User: A phenylalanine on a strand of my target, a protein-histidine N-methyltransferase from Rotaria, meets a 66-residue minibinder with both its ring and its backbone. These are the sequences.

Target: MRLHEDAEHGRNKFDSYTSDLVPNVYEGGFKTWECSHDLVAYLSSIVSNFQEMTTVIELGCGSGLPGLELNKHRRFHVDFQDFNREVVEQTGKQLKSEEENYNNRMFFGDWGDLVNVIPSKHYDIILTSETIYNIGNYRKLVQLFDHCLKAQGVIYLAAKIYYFGVQGGVRQFEEFINKTGLFNIRVVRVIDANVKREILEIKRSTC

Starting binder: MEIEDIRLTRLSEDQYALSFRVGRAYIAYIISESMVEEVLERSRNEEEFRENLRRFLRRLWRRRPR

Backbone model:
Amino acid sequence: MRLHEDAEHGRNKFDSYTSDLVPNVYEGGFKTWECSHDLVAYLSSIVSNFQEMTTVIELGCGSGLPGLELNKHRRFHVDFQDFNREVVEQTGKQLKSEEENYNNRMFFGDWGDLVNVIPSKHYDIILTSETIYNIGNYRKLVQLFDHCLKAQGVIYLAAKIYYFGVQGGVRQFEEFINKTGLFNIRVVRVIDANVKREILEIKRSTC
Amino acid sequence: MEIEDIRLTRLSEDQYALSFRVGRAYIAYIISESMVEEVLERSRNEEEFRENLRRFLRRLWRRRPR
Repeated sequence: MRLHEDAEHGRNKFDSYTSDLVPNVYEGGFKTWECSHDLVAYLSSIVSNFQEMTTVIELGCGSGLPGLELNKHRRFHVDFQDFNREVVEQTGKQLKSEEENYNNRMFFGDWGDLVNVIPSKHYDIILTSETIYNIGNYRKLVQLFDHCLKAQGVIYLAAKIYYFGVQGGVRQFEEFINKTGLFNIRVVRVIDANVKREILEIKRSTC
Repeated sequence: MEIEDIRLTRLSEDQYALSFRVGRAYIAYIISESMVEEVLERSRNEEEFRENLRRFLRRLWRRRPR
């Protein structure tokens, strides 16, 4: 089987196919998604608004471009999470361990399990892109948001208004999260494309 | 917190992933070749190496800013 040869371009695509049994409009794990680029661009416009020692986690990080963008600045302490070990390890190659710098934490596995190890009320910023295509995961995602976001923290979520072949999207997620009463949500960026993409700002409700 | 399934995975010529499990959740840090060599130099056998890695992990947990 020649599928594991390093020079073979299709090896990465084939590995993605063999490990990704869930339907997905886009190949998972090895390509940068459009919404990740949208989020990077948005973050560049607001990075100066944050103080020293701002804690960040990127959920479902994939290539980790949004989190890596913030990690360029010493004021941000950025952790990364994805379901797949291999994805986390690939993103980890972009990180450097130095004595004076924050040691980035990488988490892998199911969001429902990770709530047991991720610190409560710890993050100033949660970043996530392309994580709301499966309605079945909304409860776990929002529970993790509620668990680890600081009282004054903010979530930036980049996603498509719908995902072809599945039921999830921005409007479905808005409906779900609004029913919880835990968060306020607003659209802070709209990207006009074949399938419209949005960036959502999500903050705790002041009740 | 009980740390289990400590694994050291080479990622590149000068980087490793040091991973472990707590319950059903997994955590990893990216560490340098020189950090691995420091732990190895203190270790006289595989059992001692594993225990020194566990101590190193506990130290990483304590280096958080808060």

How do they fit together?

Model: That residue is the target's Phe108. The binder's third strand pairs with the target's strand, Tyr26 making a backbone hydrogen bond to target Phe108 and Ala28 to target Met106. Nearby, binder Val22, Ala25 and Ile27 gather around target Val117. All structures and outcomes here are computed, not measured. Each variant carries mutations in the binder and is compared with the parent, the best design so far.

User: If the parent acquires Gln15→Asn, which way does binding move?

Model: Upward, the prediction says. Gln15, on the second strand, hydrogen bonds to the backbone of target Leu95. The shorter Asn keeps that bond and also reaches the backbone of target Gly92. The binder shifts, and its Ile30 gains a backbone pairing with target Asn104, so the shorter amide may allow a closer fit. This variant becomes the parent.

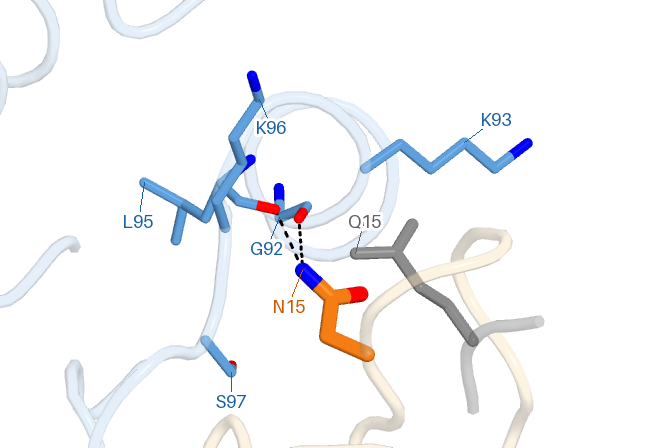
Gln15→Asn, with the old side chain in gray, the new one in orange, and target Gly92, Lys93, Leu95, Lys96 and Ser97 in blue. Throughout, dashed lines are the polar contacts of just the one model drawn; some don't hold up in repeat predictions, and the text doesn't count them.

User: Is binding gained or reduced with Val22→Ala + Arg66→Phe?

Model: Reduced, as modelled. Val22 rests against target Val117, which Ala hardly reaches. At the binder's tail, Phe66 trades a backbone hydrogen bond with target Ser120 for packing on target Thr55, His77 and His122. The binder moves and loses the bonds it gained with Asn15. Either mutation could be responsible.

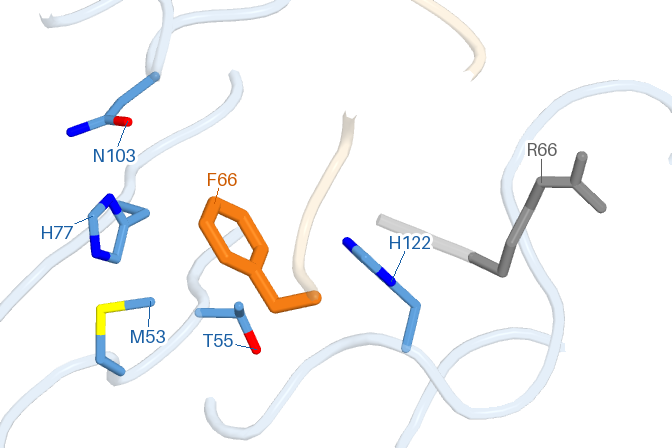
Arg66→Phe near target Thr55, His77 and His122, with the old binder overlaid on the new pose.

User: Would swapping the parent for the Arg64→Phe variant improve our hit?

Model: No, it is a predicted setback. Arg64, in the tail, only grazes target Arg105, whereas Phe lies against it. Replacing a positive charge beside an arginine with a ring looks reasonable, but binder Tyr29, Met35 and Leu60 lose contacts with the target loop from Glu100 to Tyr102, which may outweigh the local gain.

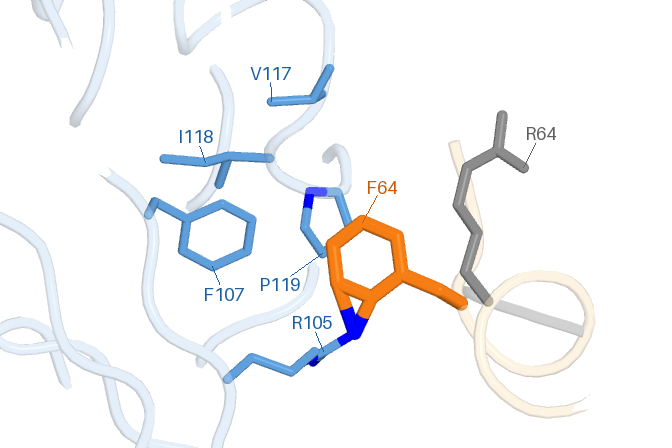
Arg64→Phe with target Arg105, Phe107, Val117 and Pro119.

User: Suppose the parent takes on Arg64→Glu + Pro65→Glu. Where does binding go?

Model: Downward, by the prediction. Glu64 forms a salt bridge with target Arg105 and a hydrogen bond to target Tyr102. However, Pro65 nestles against target Arg105, Pro119 and His122, while Glu65 finds no lasting partner. The pose shifts, and binder Arg66 loses its bond to target Ser120. Unseating the tail plausibly costs more than the charge pair earns.

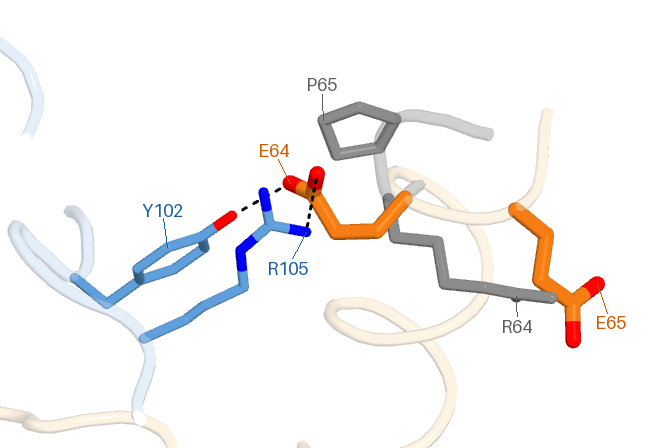
Arg64→Glu + Pro65→Glu beside target Tyr102 and Arg105, with the old binder overlaid on the new pose.

User: Does Tyr26→His + Ala28→Arg gain binding or reduce it?

Model: It sharply reduces predicted binding. Both third-strand positions keep their backbone bonds, and His26 still lies on target Phe108. Where Ala28 touches target Met106, Arg also reaches Phe108 and forms a salt bridge with target Glu89, but it sits near the like charge of target Arg85. The binder shifts, and its Ser19 loses a hydrogen bond to that arginine. Crowding at position 28 is a possible cause, though this pair cannot isolate it.

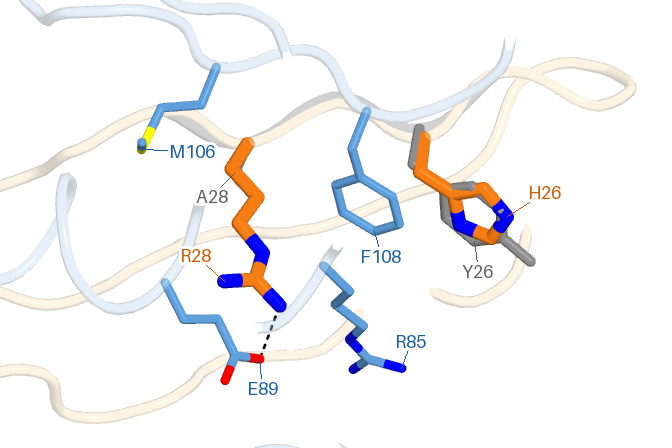
Tyr26→His + Ala28→Arg among target Arg85, Glu89, Met106 and Phe108, with the old binder overlaid on the new pose.

User: Would the Tyr29→Phe + Arg66→Ile variant improve on the parent?

Model: No, a setback is expected. On the third strand, Phe29 packs against target Tyr102 and Arg105 as Tyr does. Ile66 gives up the backbone bond to target Ser120 and merely brushes target His122, while binder Pro65 leaves target Pro119. That suggests a loosened tail, although the missing hydroxyl may matter too.

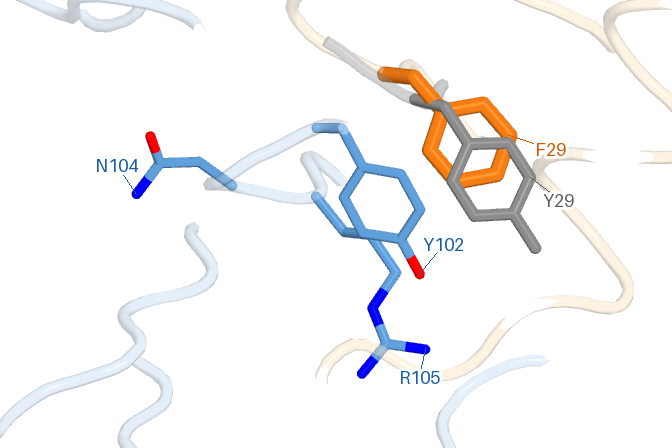
Tyr29→Phe with target Tyr102, Asn104 and Arg105.

User: With Arg63→Leu + Pro65→Leu in the parent, which direction does binding take?

Model: Downward, as computed. Position 63, in the second helix, has no stable contact with the target as either Arg or Leu. Leu65 only skims target Arg105, Val117 and Pro119, where proline sits snugly, and the binder shifts. Being hydrophobic does not seem enough to replace that proline, though an indirect effect of Leu63 remains possible.

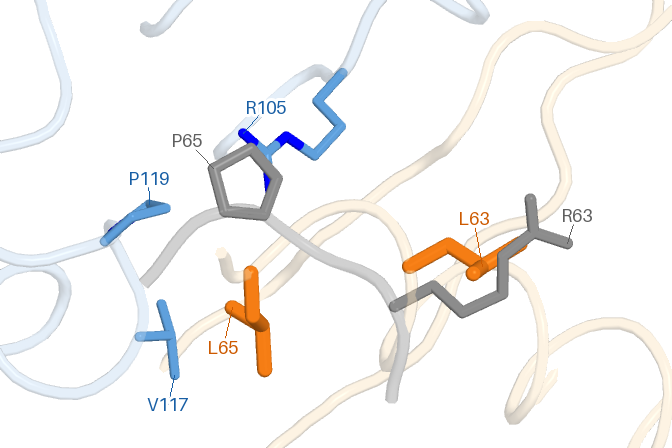
Arg63→Leu + Pro65→Leu with target Arg105, Val117 and Pro119, the old binder overlaid on the new pose.

User: Is binding gained or reduced with Pro65→Arg alone?

Model: Reduced, in the prediction. Arg65 keeps only a faint touch on target Arg105 and leaves target Pro119 and His122. Binder Arg64 picks up some packing, but contacts with the target's Glu100 to Tyr102 loop are lost elsewhere. Since Glu, Leu and Arg all sit poorly here, proline's compact ring and restricted backbone probably hold the tail in place.

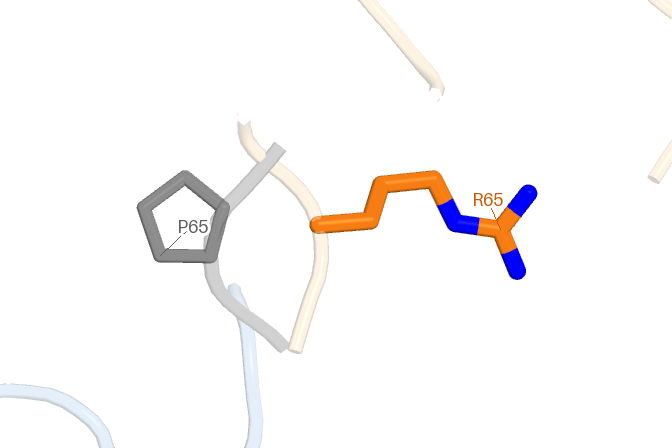
Pro65→Arg, with the old binder overlaid on the new pose and no target residue near enough to draw.

User: Would trading the parent for the Ala28→Gln variant improve our hit?

Model: No, it is a large predicted setback. Gln keeps the backbone bond to target Met106, but its side chain leans on target Phe108 instead. The binder shifts, separating its Ser19 from target Arg85 and its Leu11 from target Glu89. Gln is neutral, so size is the likely problem in a space that suits a methyl group.

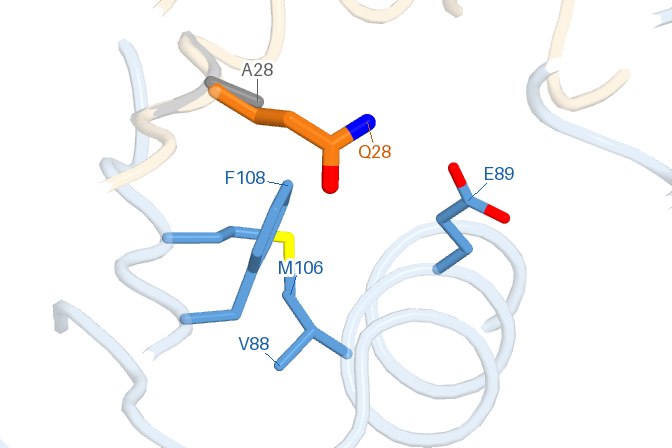
Ala28→Gln among target Val88, Glu89, Met106 and Phe108, with the old binder overlaid on the new pose.

User: If the parent picks up Trp61→Tyr, how does binding move?

Model: Steeply downward, as modelled. Trp61 extends from the second helix to target Val117, while the smaller Tyr makes no persistent contact. Binder Tyr29, Met35 and Leu60 also lose contacts with the target's Glu100 to Tyr102 loop. The broad indole may both reach the target and brace the binder's helix.

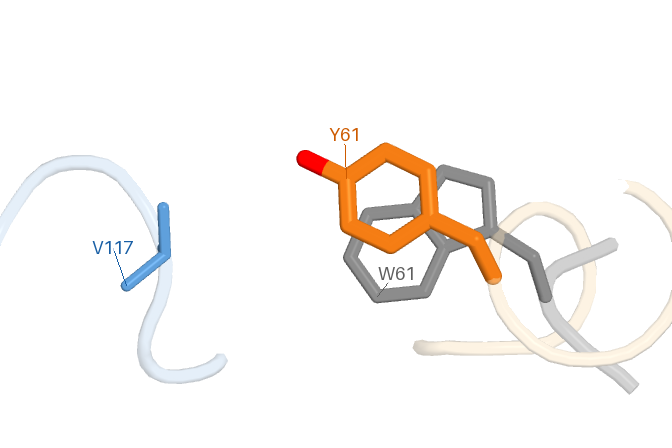
Trp61→Tyr beside target Val117.

User: Is binding gained or reduced with Tyr26→Phe?

Model: Neither; predicted binding is about the same. Phe preserves both the backbone bond and the packing with target Phe108, and only binder Ala28's packing on target Met106 drops away. The hydroxyl appears dispensable, but with no gain the parent keeps Tyr26.

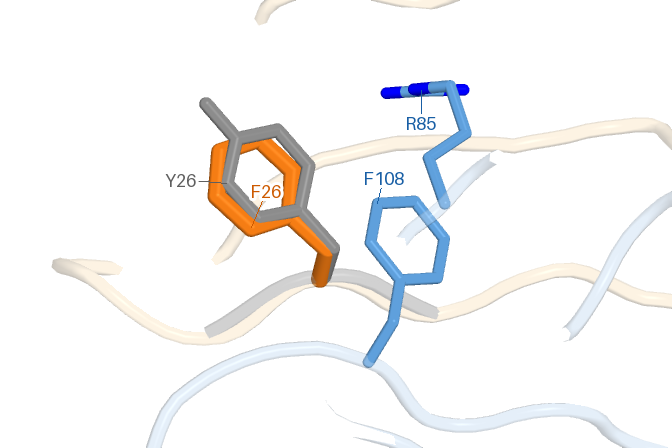
Tyr26→Phe with target Arg85 and Phe108.

User: Would the variant with only Ala28→Arg be an improvement?

Model: No, the computed setback is large. Arg retains alanine's contacts with target Met106, and adds packing on target Phe108 and a salt bridge to target Glu89. Yet the binder is displaced, and its Leu11 comes off target Glu89 and Gly92. This mutation thus does harm without His26. As with Gln, the likely cause is bulk, for which a salt bridge does not compensate.

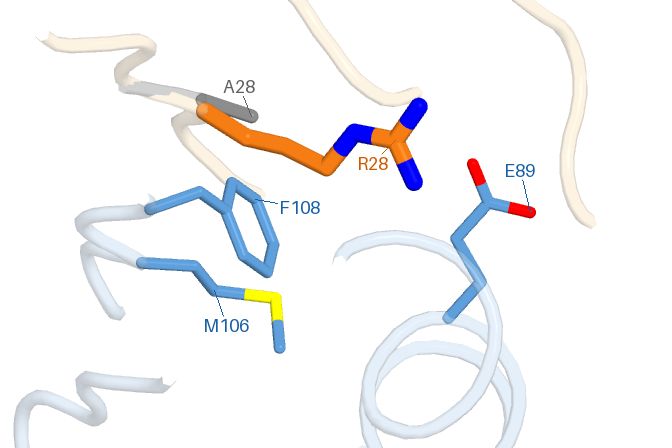
Ala28→Arg with target Glu89, Met106 and Phe108, the old binder overlaid on the new pose.

User: Which way does binding go if the parent acquires just Val22→Ala?

Model: Downward, according to the prediction. Trimming this second-strand side chain leaves it scarcely in contact with target Val117. The binder shifts and again loses contacts along the target's Glu100 to Tyr102 loop. The mutation is unfavorable even without Phe66, probably because it covers less of a hydrophobic patch.

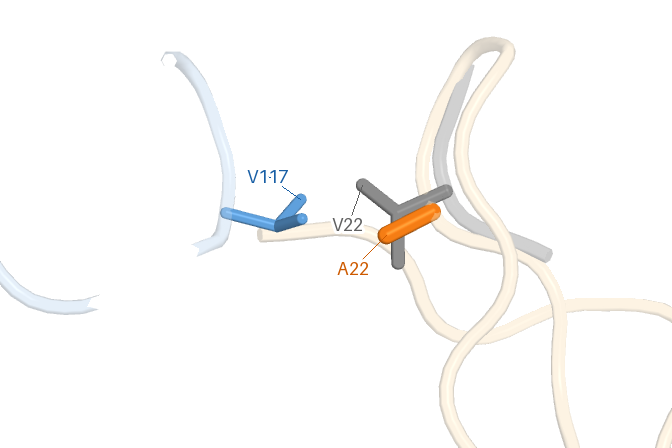
Val22→Ala beside target Val117.

User: Is binding gained or reduced with Val22→Trp + Ile27→Val?

Model: Gained, as predicted. Trp22 keeps the contact with target Val117 and extends to target Asn116. On the third strand, Val27 still meets target Phe107 and Val117, as Ile does. Binder Met1 also gains contact with target Asn116, and Ala25 with target Asp113. The indole may cover more surface while the smaller Val makes room, but neither can be credited alone. This variant becomes the parent, with Asn15 retained.

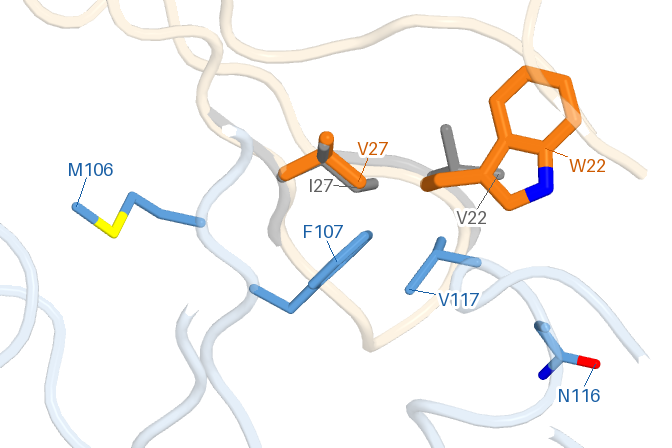
Val22→Trp + Ile27→Val with target Met106, Phe107, Asn116 and Val117.

User: Would replacing this parent with the Leu11→Glu + Arg59→Lys variant improve our hit?

Model: No, the prediction is a setback. Leu11, on the first strand, lies across the target helix at Glu89, Gly92 and Lys93. Glu loses the Gly92 contact and brings a negative charge close to target Glu89. Position 59, in the second helix, has no consistent target contact either way, so Glu11 is the likelier cause, though it is not isolated.

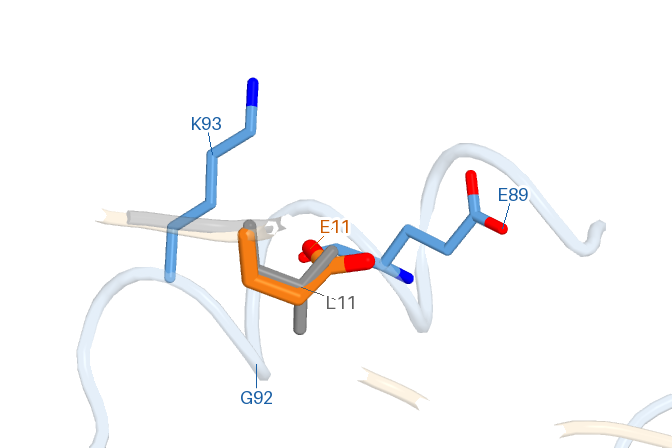
Leu11→Glu against target Glu89, Gly92 and Lys93.

User: Suppose the parent acquires Arg64→Gln. Where does binding move?

Model: Downward, as computed. Gln packs against target Arg105 and hydrogen bonds to it, where Arg hardly makes contact. Elsewhere, binder Met1 leaves target Asn116, Tyr29 leaves target Tyr102, and Ile30 loses a backbone bond with target Asn103. Like Phe and Glu, Gln engages Arg105 more closely, apparently at the expense of the wider fit.

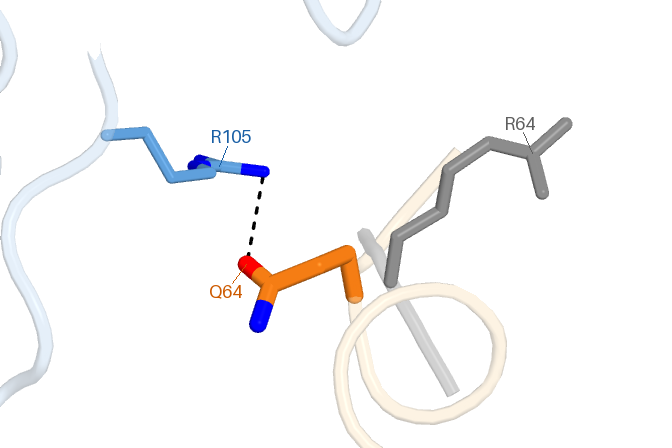
Arg64→Gln beside target Arg105.

User: Does Ala25→Asp + Tyr26→Leu gain binding or reduce it?

Model: It reduces modelled binding. Ala25, on the third strand, tucks against target Asp113, Leu114 and Val117, and Asp keeps only the Val117 contact. Leu26 preserves the contacts with target Phe108, but binder Met1 and Trp22 leave target Asn116, and Arg24 leaves Asp113. A carboxylate plausibly suits this acidic and hydrophobic corner poorly, though losing the ring at 26 may contribute.

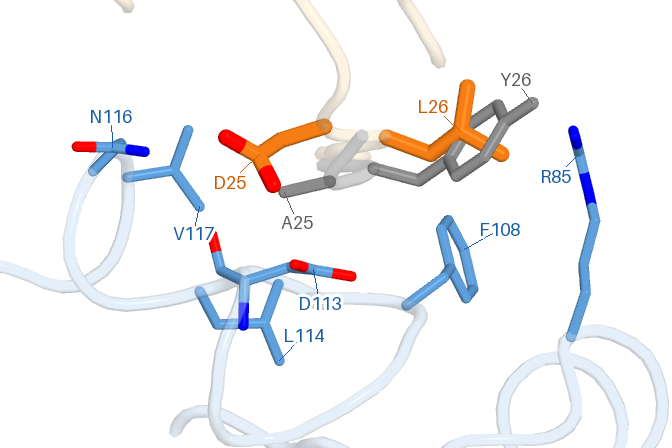
Ala25→Asp + Tyr26→Leu with target Phe108, Asp113, Leu114, Asn116 and Val117.

User: Would swapping the parent for the Tyr29→His variant be an improvement?

Model: No, a large setback is predicted. Tyr29 spans target Tyr102 and Arg105, while His holds only Arg105. Binder Ile31 and Leu60 also lose Tyr102, and Ile30's backbone pairing with target Asn103 gives way to a different hydrogen bond. The smaller, more polar ring seems unable to hold the cluster around target Tyr102 together.

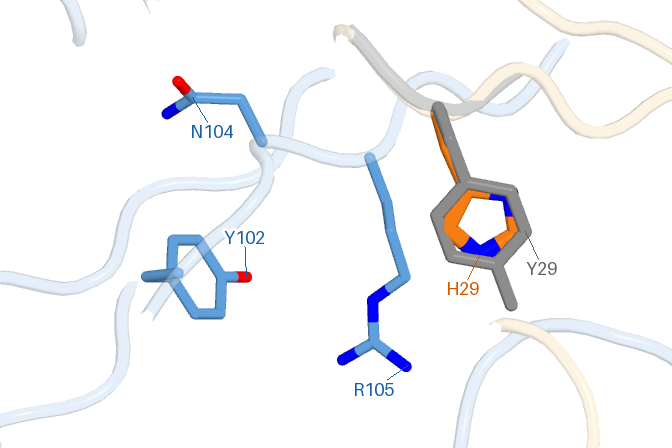
Tyr29→His with target Tyr102, Asn104 and Arg105.

User: Which design comes out best overall?

Model: The one carrying Gln15→Asn + Val22→Trp + Ile27→Val. Its predicted binding is far better than the starting design's, and its interface is modelled with confidence.

Final binder: MEIEDIRLTRLSEDNYALSFRWGRAYVAYIISESMVEEVLERSRNEEEFRENLRRFLRRLWRRRPR

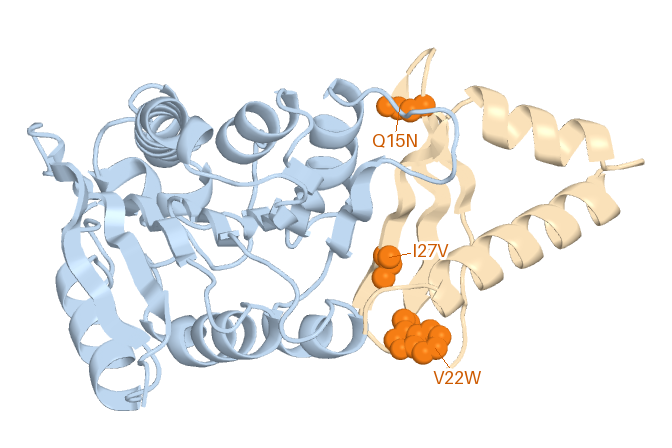
The whole final complex, with the target in pale blue, the binder in pale orange, and side chains that differ from the start as orange spheres.

User: What does this target want from a binder?

Model: The predictions favor a strand whose backbone pairs with the target at Phe108, Met106, Asn104 and Asn103, through binder positions 26, 28 and 30. Position 26 accepts Tyr or Phe, position 28 should stay as small as Ala, and position 29 does best with Tyr against target Tyr102 and Arg105.

They also favor hydrophobic cover over target Val117, supplied by binder Trp22 together with Val27, Ala25 and Trp61. On the flanks, they favor a short amide at 15 near the backbone of target Leu95, a nonpolar Leu11 on the target helix, and a tail that keeps Arg64, Pro65 and Arg66.

The changes to avoid most are bulk at 28, His at 29 and Tyr at 61. Shrinking 22 or replacing Pro65 also lowers predicted binding, and acids at 11 and 25 are suspect, though seen only in paired mutations. The predictions do not favor a new salt bridge or hydrogen bond that costs packing elsewhere.